Substitutions in a nanobody against a Kutzneria helix-turn-helix protein

The target is a helix-turn-helix protein from Kutzneria, or possibly one domain of it.

Target sequence: MLSFQDKLNAAFDAVRPKGPEGPEYRNTEVAAALGELGVKVTASYIGMLRGGERDNPTVNVVQGLATFFDLDPVYFLTPTTPQAAEKVAGIHRDLMQLAEWRDKGVLAFALRAMLLEQDSGQLAEAAKVLLEQVMELRRTDREPGQP

Starting nanobody, numbered sequentially rather than by an antibody scheme: QVQLVESGGGLVQAGGSLRLSCAASGRTFILYGMGWFRQAQGKEREFVATIGWNTGATYYTNSVKGRFTISRDDATNTVYLQMNSLKPEDTAIYYCAAGFGSFLDIFRSPEGVAYWGQGTQVTVSS

Co-folded model of the target and the binder:
């Protein structure tokens, strides 16, 4: 069963300020961004959510985190229906898939091929397909069972 | 080698409308938050609007809320800024911007921007 801690850390791991090969956001950066949205939290509180010492943030904090990470807020909620549970699991799988592809270097390879090799049509096309798959996983607000 | 190319600027009467476009060319499939900044003569570049690539969430500076609409077409990797009810104070060079991570990084500062377009002039006459 996915905890709030598991979900939040998956978001930090997948969404990074200097691109997928860069470092994660610092808790201070996320706290500051939420403050600009009118959601007052400390970096320490975010750290407690990530460490599991706190696991029941307010709706405003959930909405702020979801906005910051560009995720459906339902991801951070405890699902009460099978449909909601499948949507949460789907979003989590997408985040984990992005991290796996980063760890295997797929995204870095695709970016380098596209940015460095302008006349390598076949390699550039392969990189384009891989990037499209990554973008589709990130872009879609997929519900279970949708085509 | 991500290049951002703006278009749609021009001269328009106050109260009129313009639609700006920003096409990411060359390497169009990189995950970015995208948005618009503007710079009036003699002023610093200021944030206008941003849009998230995943949910399509949007955020606007207060002076354009209700008049400007940002949108995104991921099939063409193009971002639009529909500007309605234009005022002379909207006169500026409008820059497309793209950044990694959160789409709100563009809002926080120009330093969160990884790529800038060259800009397109919008002039609103009285």
């Amino acid at each position: 069963m996915l905890s709030f801690q598991d979900k939040l850390n998956a978001a930090f791991d997948a969404v990074r300020p200097k691109g997928p090969e860069g470092p994660e956001y610092r808790n201070t950066e996320v706290a500051a961004a939420l403050g600009e949205l009118g959601v007052k939290v400390t970096a320490s509180y975010i750290g407690m959510l990530r460490g599991g010492e706190r696991d029941n943030p307010t709706v405003n904090v959930v909405q702020g985190l979801a906005t910051f990470f560009d995720l459906d807020p339902v991801y951070f909620l405890t699902p009460t229906t099978p449909q909601a549970a499948e949507k949460v699991a789907g979003i989590h799988r997408d985040l984990m898939q992005l991290a796996e592809w980063r760890d295997k270097g797929v995204l870095a390879f695709a970016l380098r091929a596209m940015l460095l090799e302008q006349d390598s049509g076949q390699l550039a096309e392969a990189a384009k397909v891989l990037l499209e798959q990554v973008m589709e996983l990130r872009r879609t607000d997929r519900e279970p069972g949708q085509p | 080698q991500v290049q951002l190319v703006e278009s749609g600027g021009g001269l328009v009467q106050a109260g009129g409308s313009l639609r700006l476009s920003c096409a990411a060319s060359g390497r169009t499939f990189i995950l970015y938050g995208m948005g618009w900044f503007r710079q009036a003569q003699g002023k610093e570049r200021e944030f206008v609007a941003t849009i998230g690539w995943n949910t399509g969430a949007t955020y606007y500076t207060n002076s354009v809320k209700g008049r400007f609409t940002i949108s995104r077409d991921d099939a063409t990797n193009t971002v639009y800024l529909q500007m309605n009810s234009l005022k002379p104070e909207d006169t500026a060079i409008y820059y497309c911007a793209a950044g990694f991570g959160s789409f709100l990084d563009i809002f926080r500062s120009p330093e969160g921007v990884a790529y800038w377009g060259q800009g397109t002039q919008v002039t609103v006459s009285s």

Every structure and outcome here is predicted by computation; none has been measured.

The first candidate makes the substitution F100I in the binder's CDR3, and it ranks worse than the start. Phenylalanine lies against target K18 and G19, whereas isoleucine reaches only K18. The binder shifts, bringing its Y59 to target L37 but breaking the backbone hydrogen bond between its G101 and target R16. A flat ring may suit this target loop better than a branched side chain.

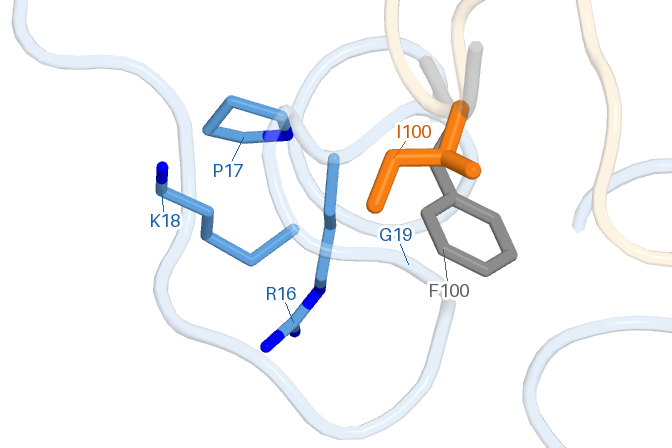
F100I beside target R16, P17, K18 and G19, with the old side chain gray, the new one orange and target residues blue. Throughout, dashed lines are the polar contacts of just the one model drawn; only those that persist from model to model count as bonds in the text.

L104D, also in CDR3, brings a large predicted loss. Leucine rests on L37 in a target helix, and with aspartate the binder cannot be placed reliably. The likely cause is that a charged group pays heavily to give up water beside a hydrophobic side chain. The start remains the best design so far.

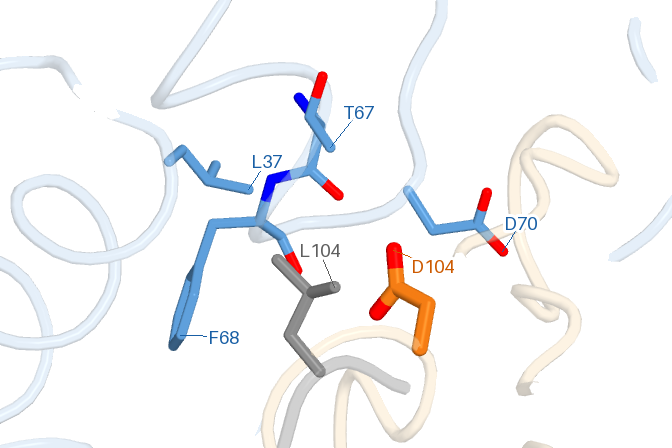
L104D, overlaid on the earlier pose, with target L37, T67, F68 and D70.

The next candidate combines F103Y, F107I and G112L in CDR3, and the predicted effect is positive. Binder F103 touches target T67 and D70, while tyrosine keeps only D70. Positions 107 and 112 have no consistent target partner before or after. The pose moves, but these contacts do not explain the gain. All three substitutions carry forward into the best design so far.

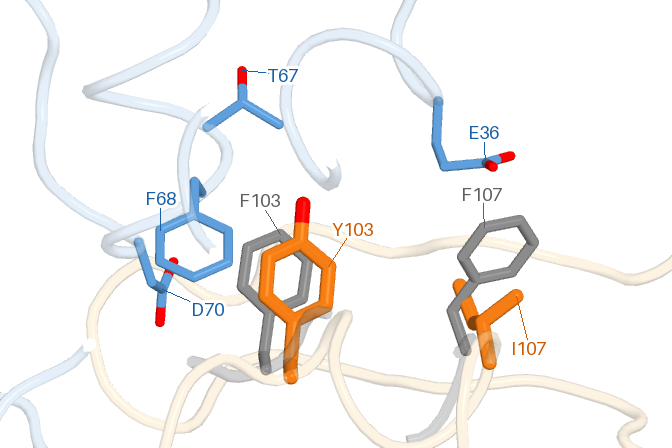
F103Y and F107I with target E36, T67, F68 and D70.

With G101S in CDR3, the nanobody is expected to be a much weaker binder. Glycine's backbone hydrogen-bonds to the backbone of target R16, and the serine version finds no dependable pose. Such a close approach of two main chains may leave no room for a side chain, or may need backbone angles that favor glycine.

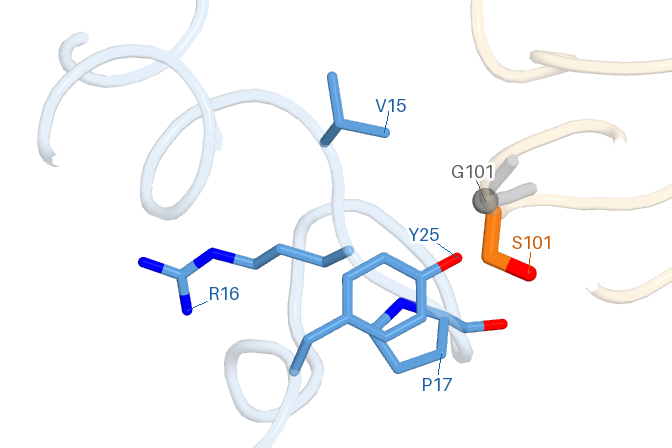
G101S, overlaid on the earlier pose, with target V15, R16, P17 and Y25.

I30L and Y32R in CDR1, together with W53R in CDR2, give a predicted gain. Leucine keeps isoleucine's contact with target P20 and adds W101. Binder R32 still meets target V15 but lacks tyrosine's contact with D70 and hydrogen bond to the F69 backbone. Position 53 bonds to target D70 through its backbone with either side chain.

As the pose adjusts, binder F29 reaches target P144, and binder R27 settles on target W101, though near the similarly charged R138. Broader CDR1 contact may account for the gain, but no single substitution can be credited. This becomes the best design so far.

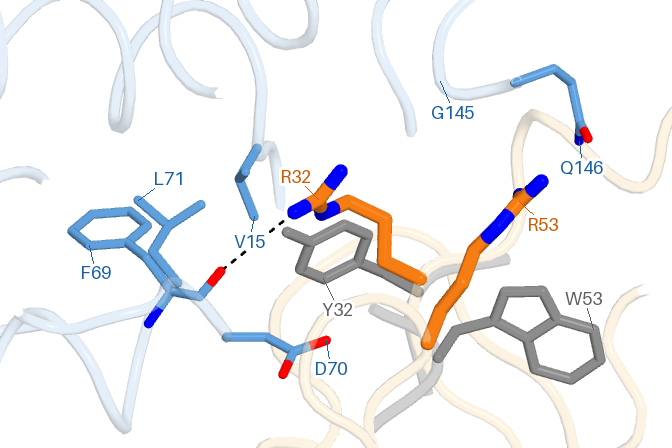
Y32R and W53R with target V15, F69, D70 and L71.

A candidate carrying F29L in CDR1, T55S in CDR2 and F100L in CDR3 ranks far worse. Position 29 trades target W101, E143 and P144 for M135, and in the altered pose binder R27 and L30 also leave W101. Serine preserves threonine's hydrogen bonds to target D70 but not its packing against D70 and L71. Binder L100 still covers target K18 and G19. The lost packing in CDR1 and CDR2 is a plausible cause.

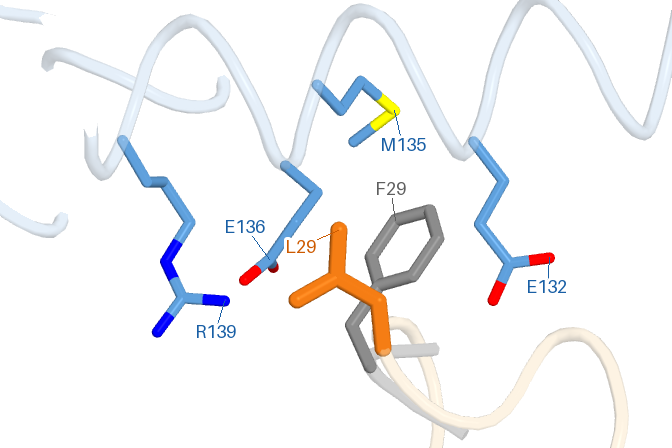
F29L, with the old binder overlaid on the new pose, beside target E132, M135, E136 and R139.

L30I in CDR1 with D105Y and R108Y in CDR3 is expected to hurt greatly. Position 30 keeps its partners. Binder D105 hydrogen-bonds to target Y25 and lies against it, whereas tyrosine only grazes it. Binder Y108 makes fuller contact with target E36 than arginine does, but binder F29 loses target E143 and P144. A short, charged acceptor probably suits the Y25 hydroxyl better than a bulky ring.

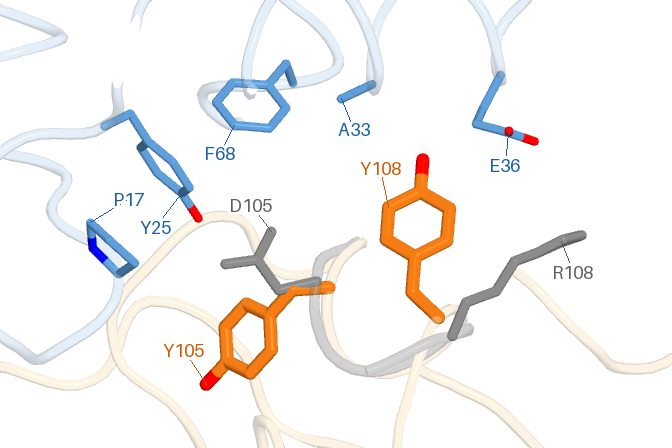
D105Y and R108Y with target P17, Y25, A33, E36 and F68.

For G52I and N54Y in CDR2 plus F100V in CDR3, the predicted effect is strongly negative. Isoleucine presses on target D70, which glycine hardly reaches, and tyrosine spreads across target D70, L71 and D72. However, the side-chain hydrogen bonds from binder positions 54 and 55 to D70 disappear, and valine keeps target G19 but loses K18. Extra packing seems a poor exchange for well-placed polar contacts.

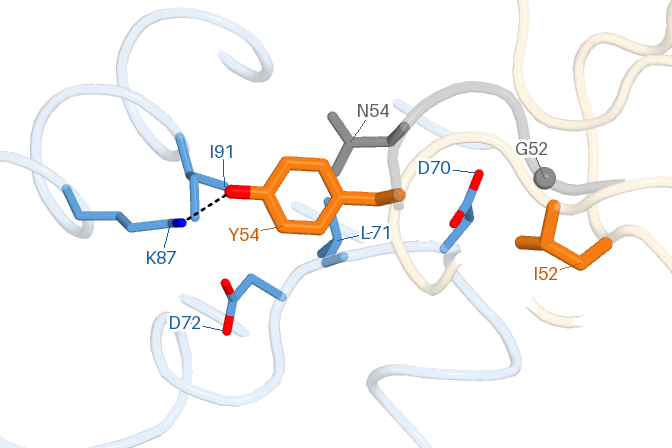
N54Y and G52I with target D70, L71, D72, K87 and I91.

G52R in CDR2, joined by L104I and R108Q in CDR3, produces a large predicted loss. Beforehand, binder L104 sits against target L37 and T67, while G52 and R108 only brush target D70 and E36, respectively. The candidate has no trustworthy pose to compare. Arginine might crowd the approach to D70, though the other substitutions could also contribute.

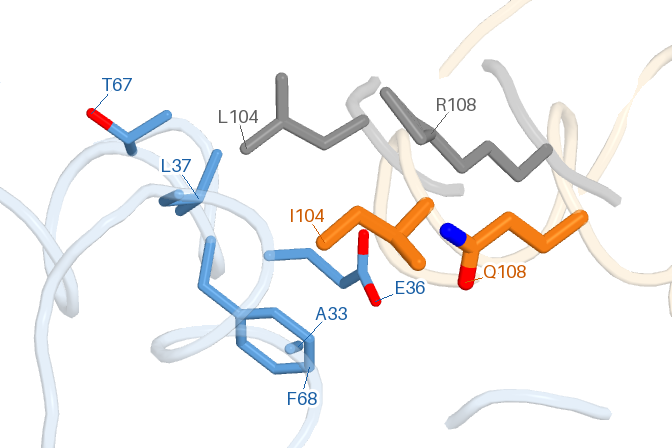
L104I and R108Q with target A33, E36, L37, T67 and F68.

Combining T55S in CDR2 with F100H and S102F in CDR3 is expected to make a much weaker binder. Its placement is uncertain, so only the old contacts offer clues. Binder T55 engages target D70 and L71, and F100 covers target K18 and G19. Binder S102 hydrogen-bonds through its backbone to target Y25 and through its hydroxyl to the target F68 backbone. Phenylalanine lacks that hydroxyl and may be too large.

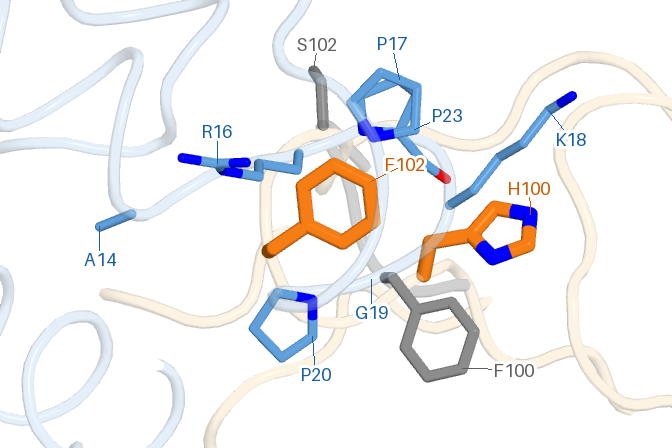
S102F and F100H, overlaid on the earlier pose, with target R16, P17, K18, G19 and P20.

The candidate with G52T in CDR2 and F100E and S102M in CDR3 ranks far worse. No reliable complex emerges. Threonine adds bulk near target D70, glutamate removes the ring from target K18 and G19, and methionine cannot reproduce serine's bond to the target F68 backbone. Any of these could matter, and offering K18 an opposite charge does not rescue the set.

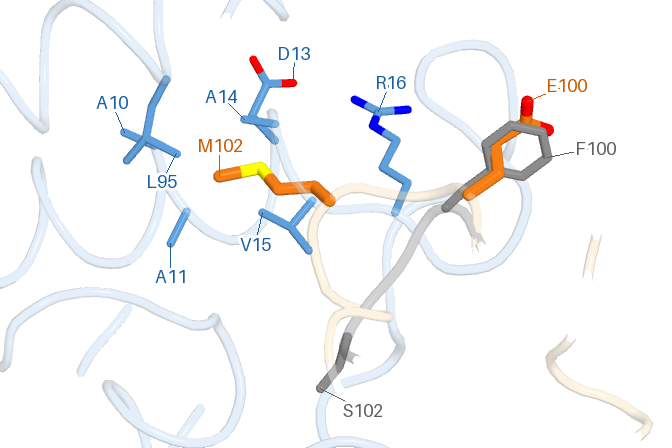
S102M and F100E, overlaid on the earlier pose, with target D13, A14, V15 and R16.

R53N in CDR2 with S102E and R108Y in CDR3 has a strongly negative predicted effect. The binder's position is left unresolved. Its R53 uses only backbone to bond to target D70, and its R108 just skims target E36. Suspicion therefore falls on the longer, charged glutamate replacing serine beside target F68, although that substitution is not tested alone.

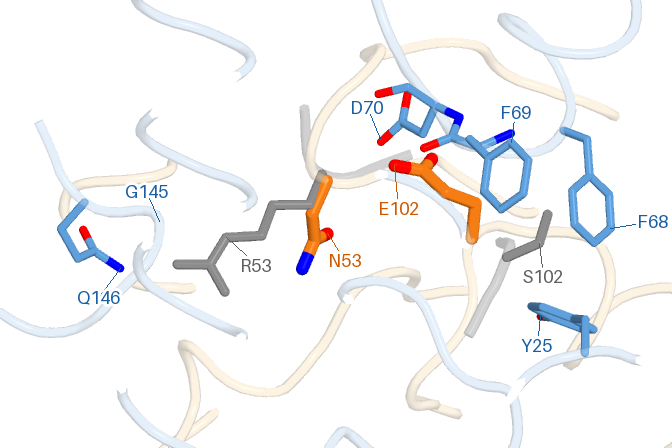
S102E and R53N, overlaid on the earlier pose, with target Y25, F68, F69 and D70.

I107Y in CDR3 is expected to help. Isoleucine has no lasting target contact, and tyrosine touches target E36 only lightly. Nearby, binder R108 gains target A33, and binder L104 exchanges target T67 for F68. The benefit may thus be indirect, with tyrosine helping the loop seat its neighbors. It is carried forward in the best design so far.

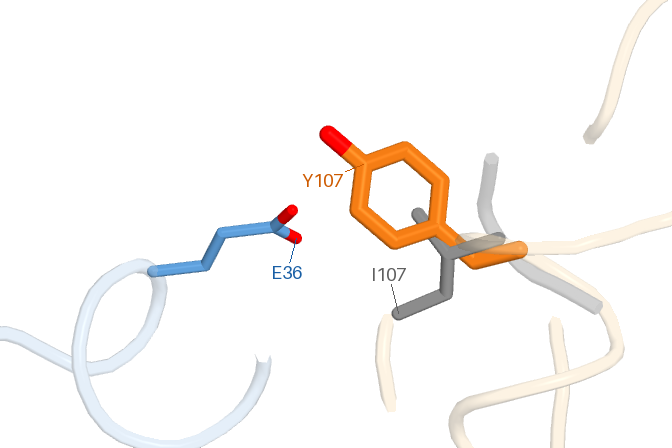
I107Y beside target E36.

A large predicted loss follows G52D in CDR2 with F100P and G101R in CDR3. There is no convincing pose, but chemistry suggests several problems. Aspartate brings a like charge toward target D70, proline removes the aromatic contact with target K18 and G19 while restricting the backbone, and arginine replaces the glycine bonded to target R16.

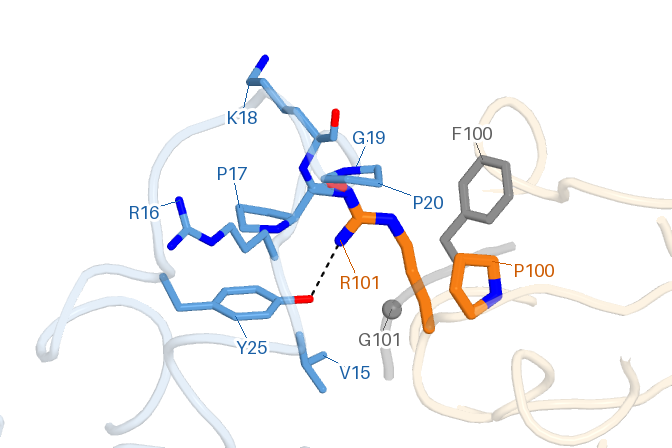
G101R and F100P with target V15 through P20 and Y25.

L30Y in CDR1 ranks about the same as the best design so far. Tyrosine retains leucine's contacts with target P20 and W101, adds L98 and R102, and hydrogen-bonds to the R102 backbone. The site appears to have room for a ring, yet the added contacts bring no clear predicted advantage. Leucine stays.

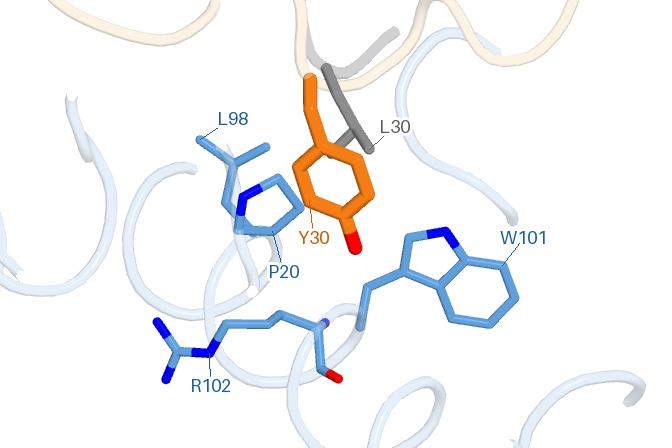
L30Y with target P20, L98, W101 and R102.

G101V in CDR3 is expected to hurt greatly. Valine leans on target P17, but glycine's backbone hydrogen bond to target R16 is gone. Since both polar serine and nonpolar valine rank far worse here, the problem is probably having a side chain at all.

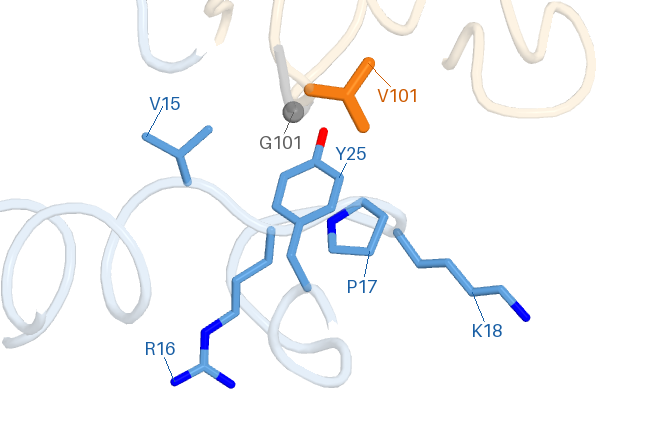
G101V with target V15, R16, P17, K18 and Y25.

Together, L104F, D105L and R108K in CDR3 rank far worse. Phenylalanine keeps target L37 but trades F68 for A33 and E36. Binder L105 touches target Y25 and F68 without aspartate's hydrogen bond to Y25. Lysine preserves the salt bridge to target E36 but loses A33, and binder L112 leaves target P17 and K18. The missing bond to Y25 may matter, though the effects cannot be separated.

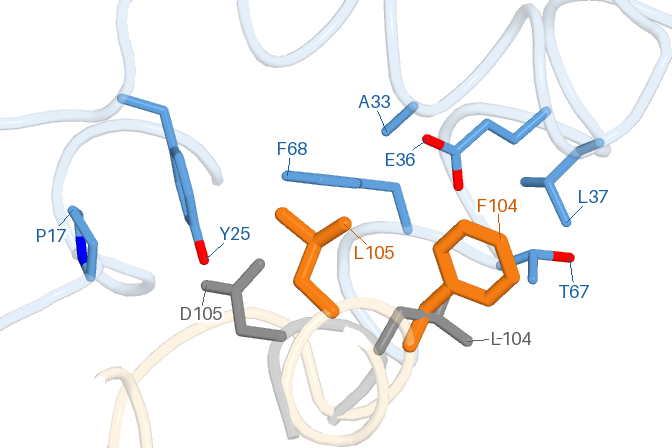
L104F and D105L with target Y25, A33, E36, L37 and F68.

With N54K in CDR2, the predicted effect is roughly neutral. Lysine keeps the backbone hydrogen bond and packing with target D70, losing the bond from asparagine's side chain to the D70 backbone. That bond seems dispensable, so its loss alone is unlikely to explain the earlier candidate containing N54Y. Asparagine is retained.

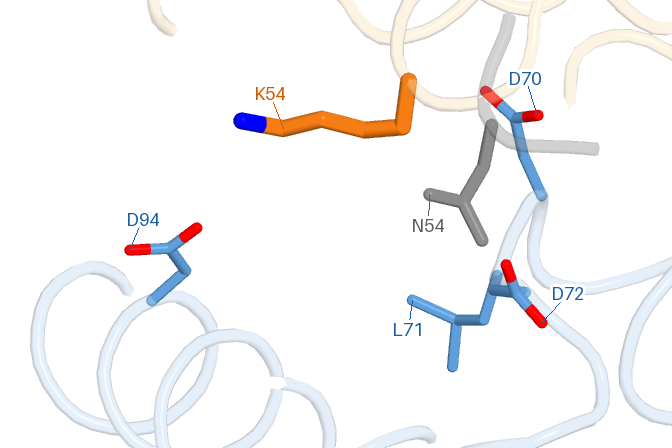
N54K with target D70, L71, D72 and D94.

The best design overall ranks far better than the start and has a confidently predicted interface. Relative to the start, it carries I30L, Y32R, W53R, F103Y, F107Y (by way of isoleucine) and G112L.

Final sequence: QVQLVESGGGLVQAGGSLRLSCAASGRTFLLRGMGWFRQAQGKEREFVATIGRNTGATYYTNSVKGRFTISRDDATNTVYLQMNSLKPEDTAIYYCAAGFGSYLDIYRSPELVAYWGQGTQVTVSS

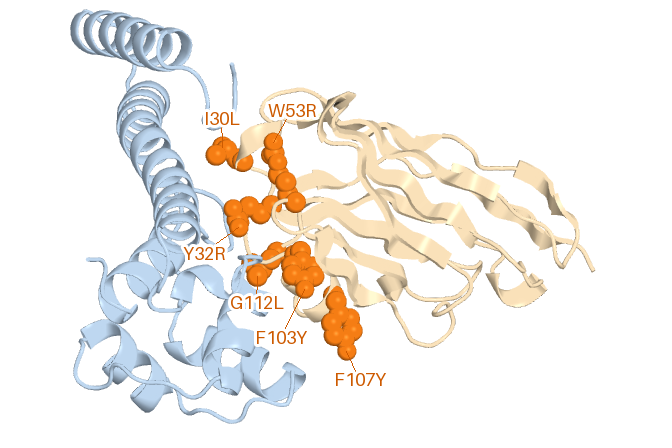
The whole final complex, with the target pale blue, the binder pale orange and side chains that differ from the start as orange spheres.

The predictions favor a CDR3 that fits closely against the target loop from R16 to G19 and the nearby helices. Single substitutions give the clearest evidence: binder position 101 prefers glycine, 100 prefers phenylalanine to isoleucine, and 104 prefers hydrophobic leucine to aspartate beside target L37. Tyrosine is favored over isoleucine at 107 despite little direct contact. Combined substitutions suggest, less firmly, keeping the small hydrogen-bonding S102 and D105 for target F68 and Y25. In the final model, binder Y103 meets target T67 and D70, R108 pairs with target E36, and L112 rests on target P17 and K18.

In CDR2, the favored arrangement holds target D70 with the backbone of binder residues 53 to 55 and the T55 hydroxyl, with glycine at 52 and either asparagine or lysine at 54. In CDR1, binder R27, F29 and L30 gather around target W101, with tyrosine tolerated at 30, while R32 touches target V15 and, in the final model, bonds to the F69 backbone. The predictions argue against any side chain at binder position 101, a negative charge at 104 and, more tentatively, bulk at 52 or 102 or trading the hydrogen bonds of T55 and D105 for extra packing.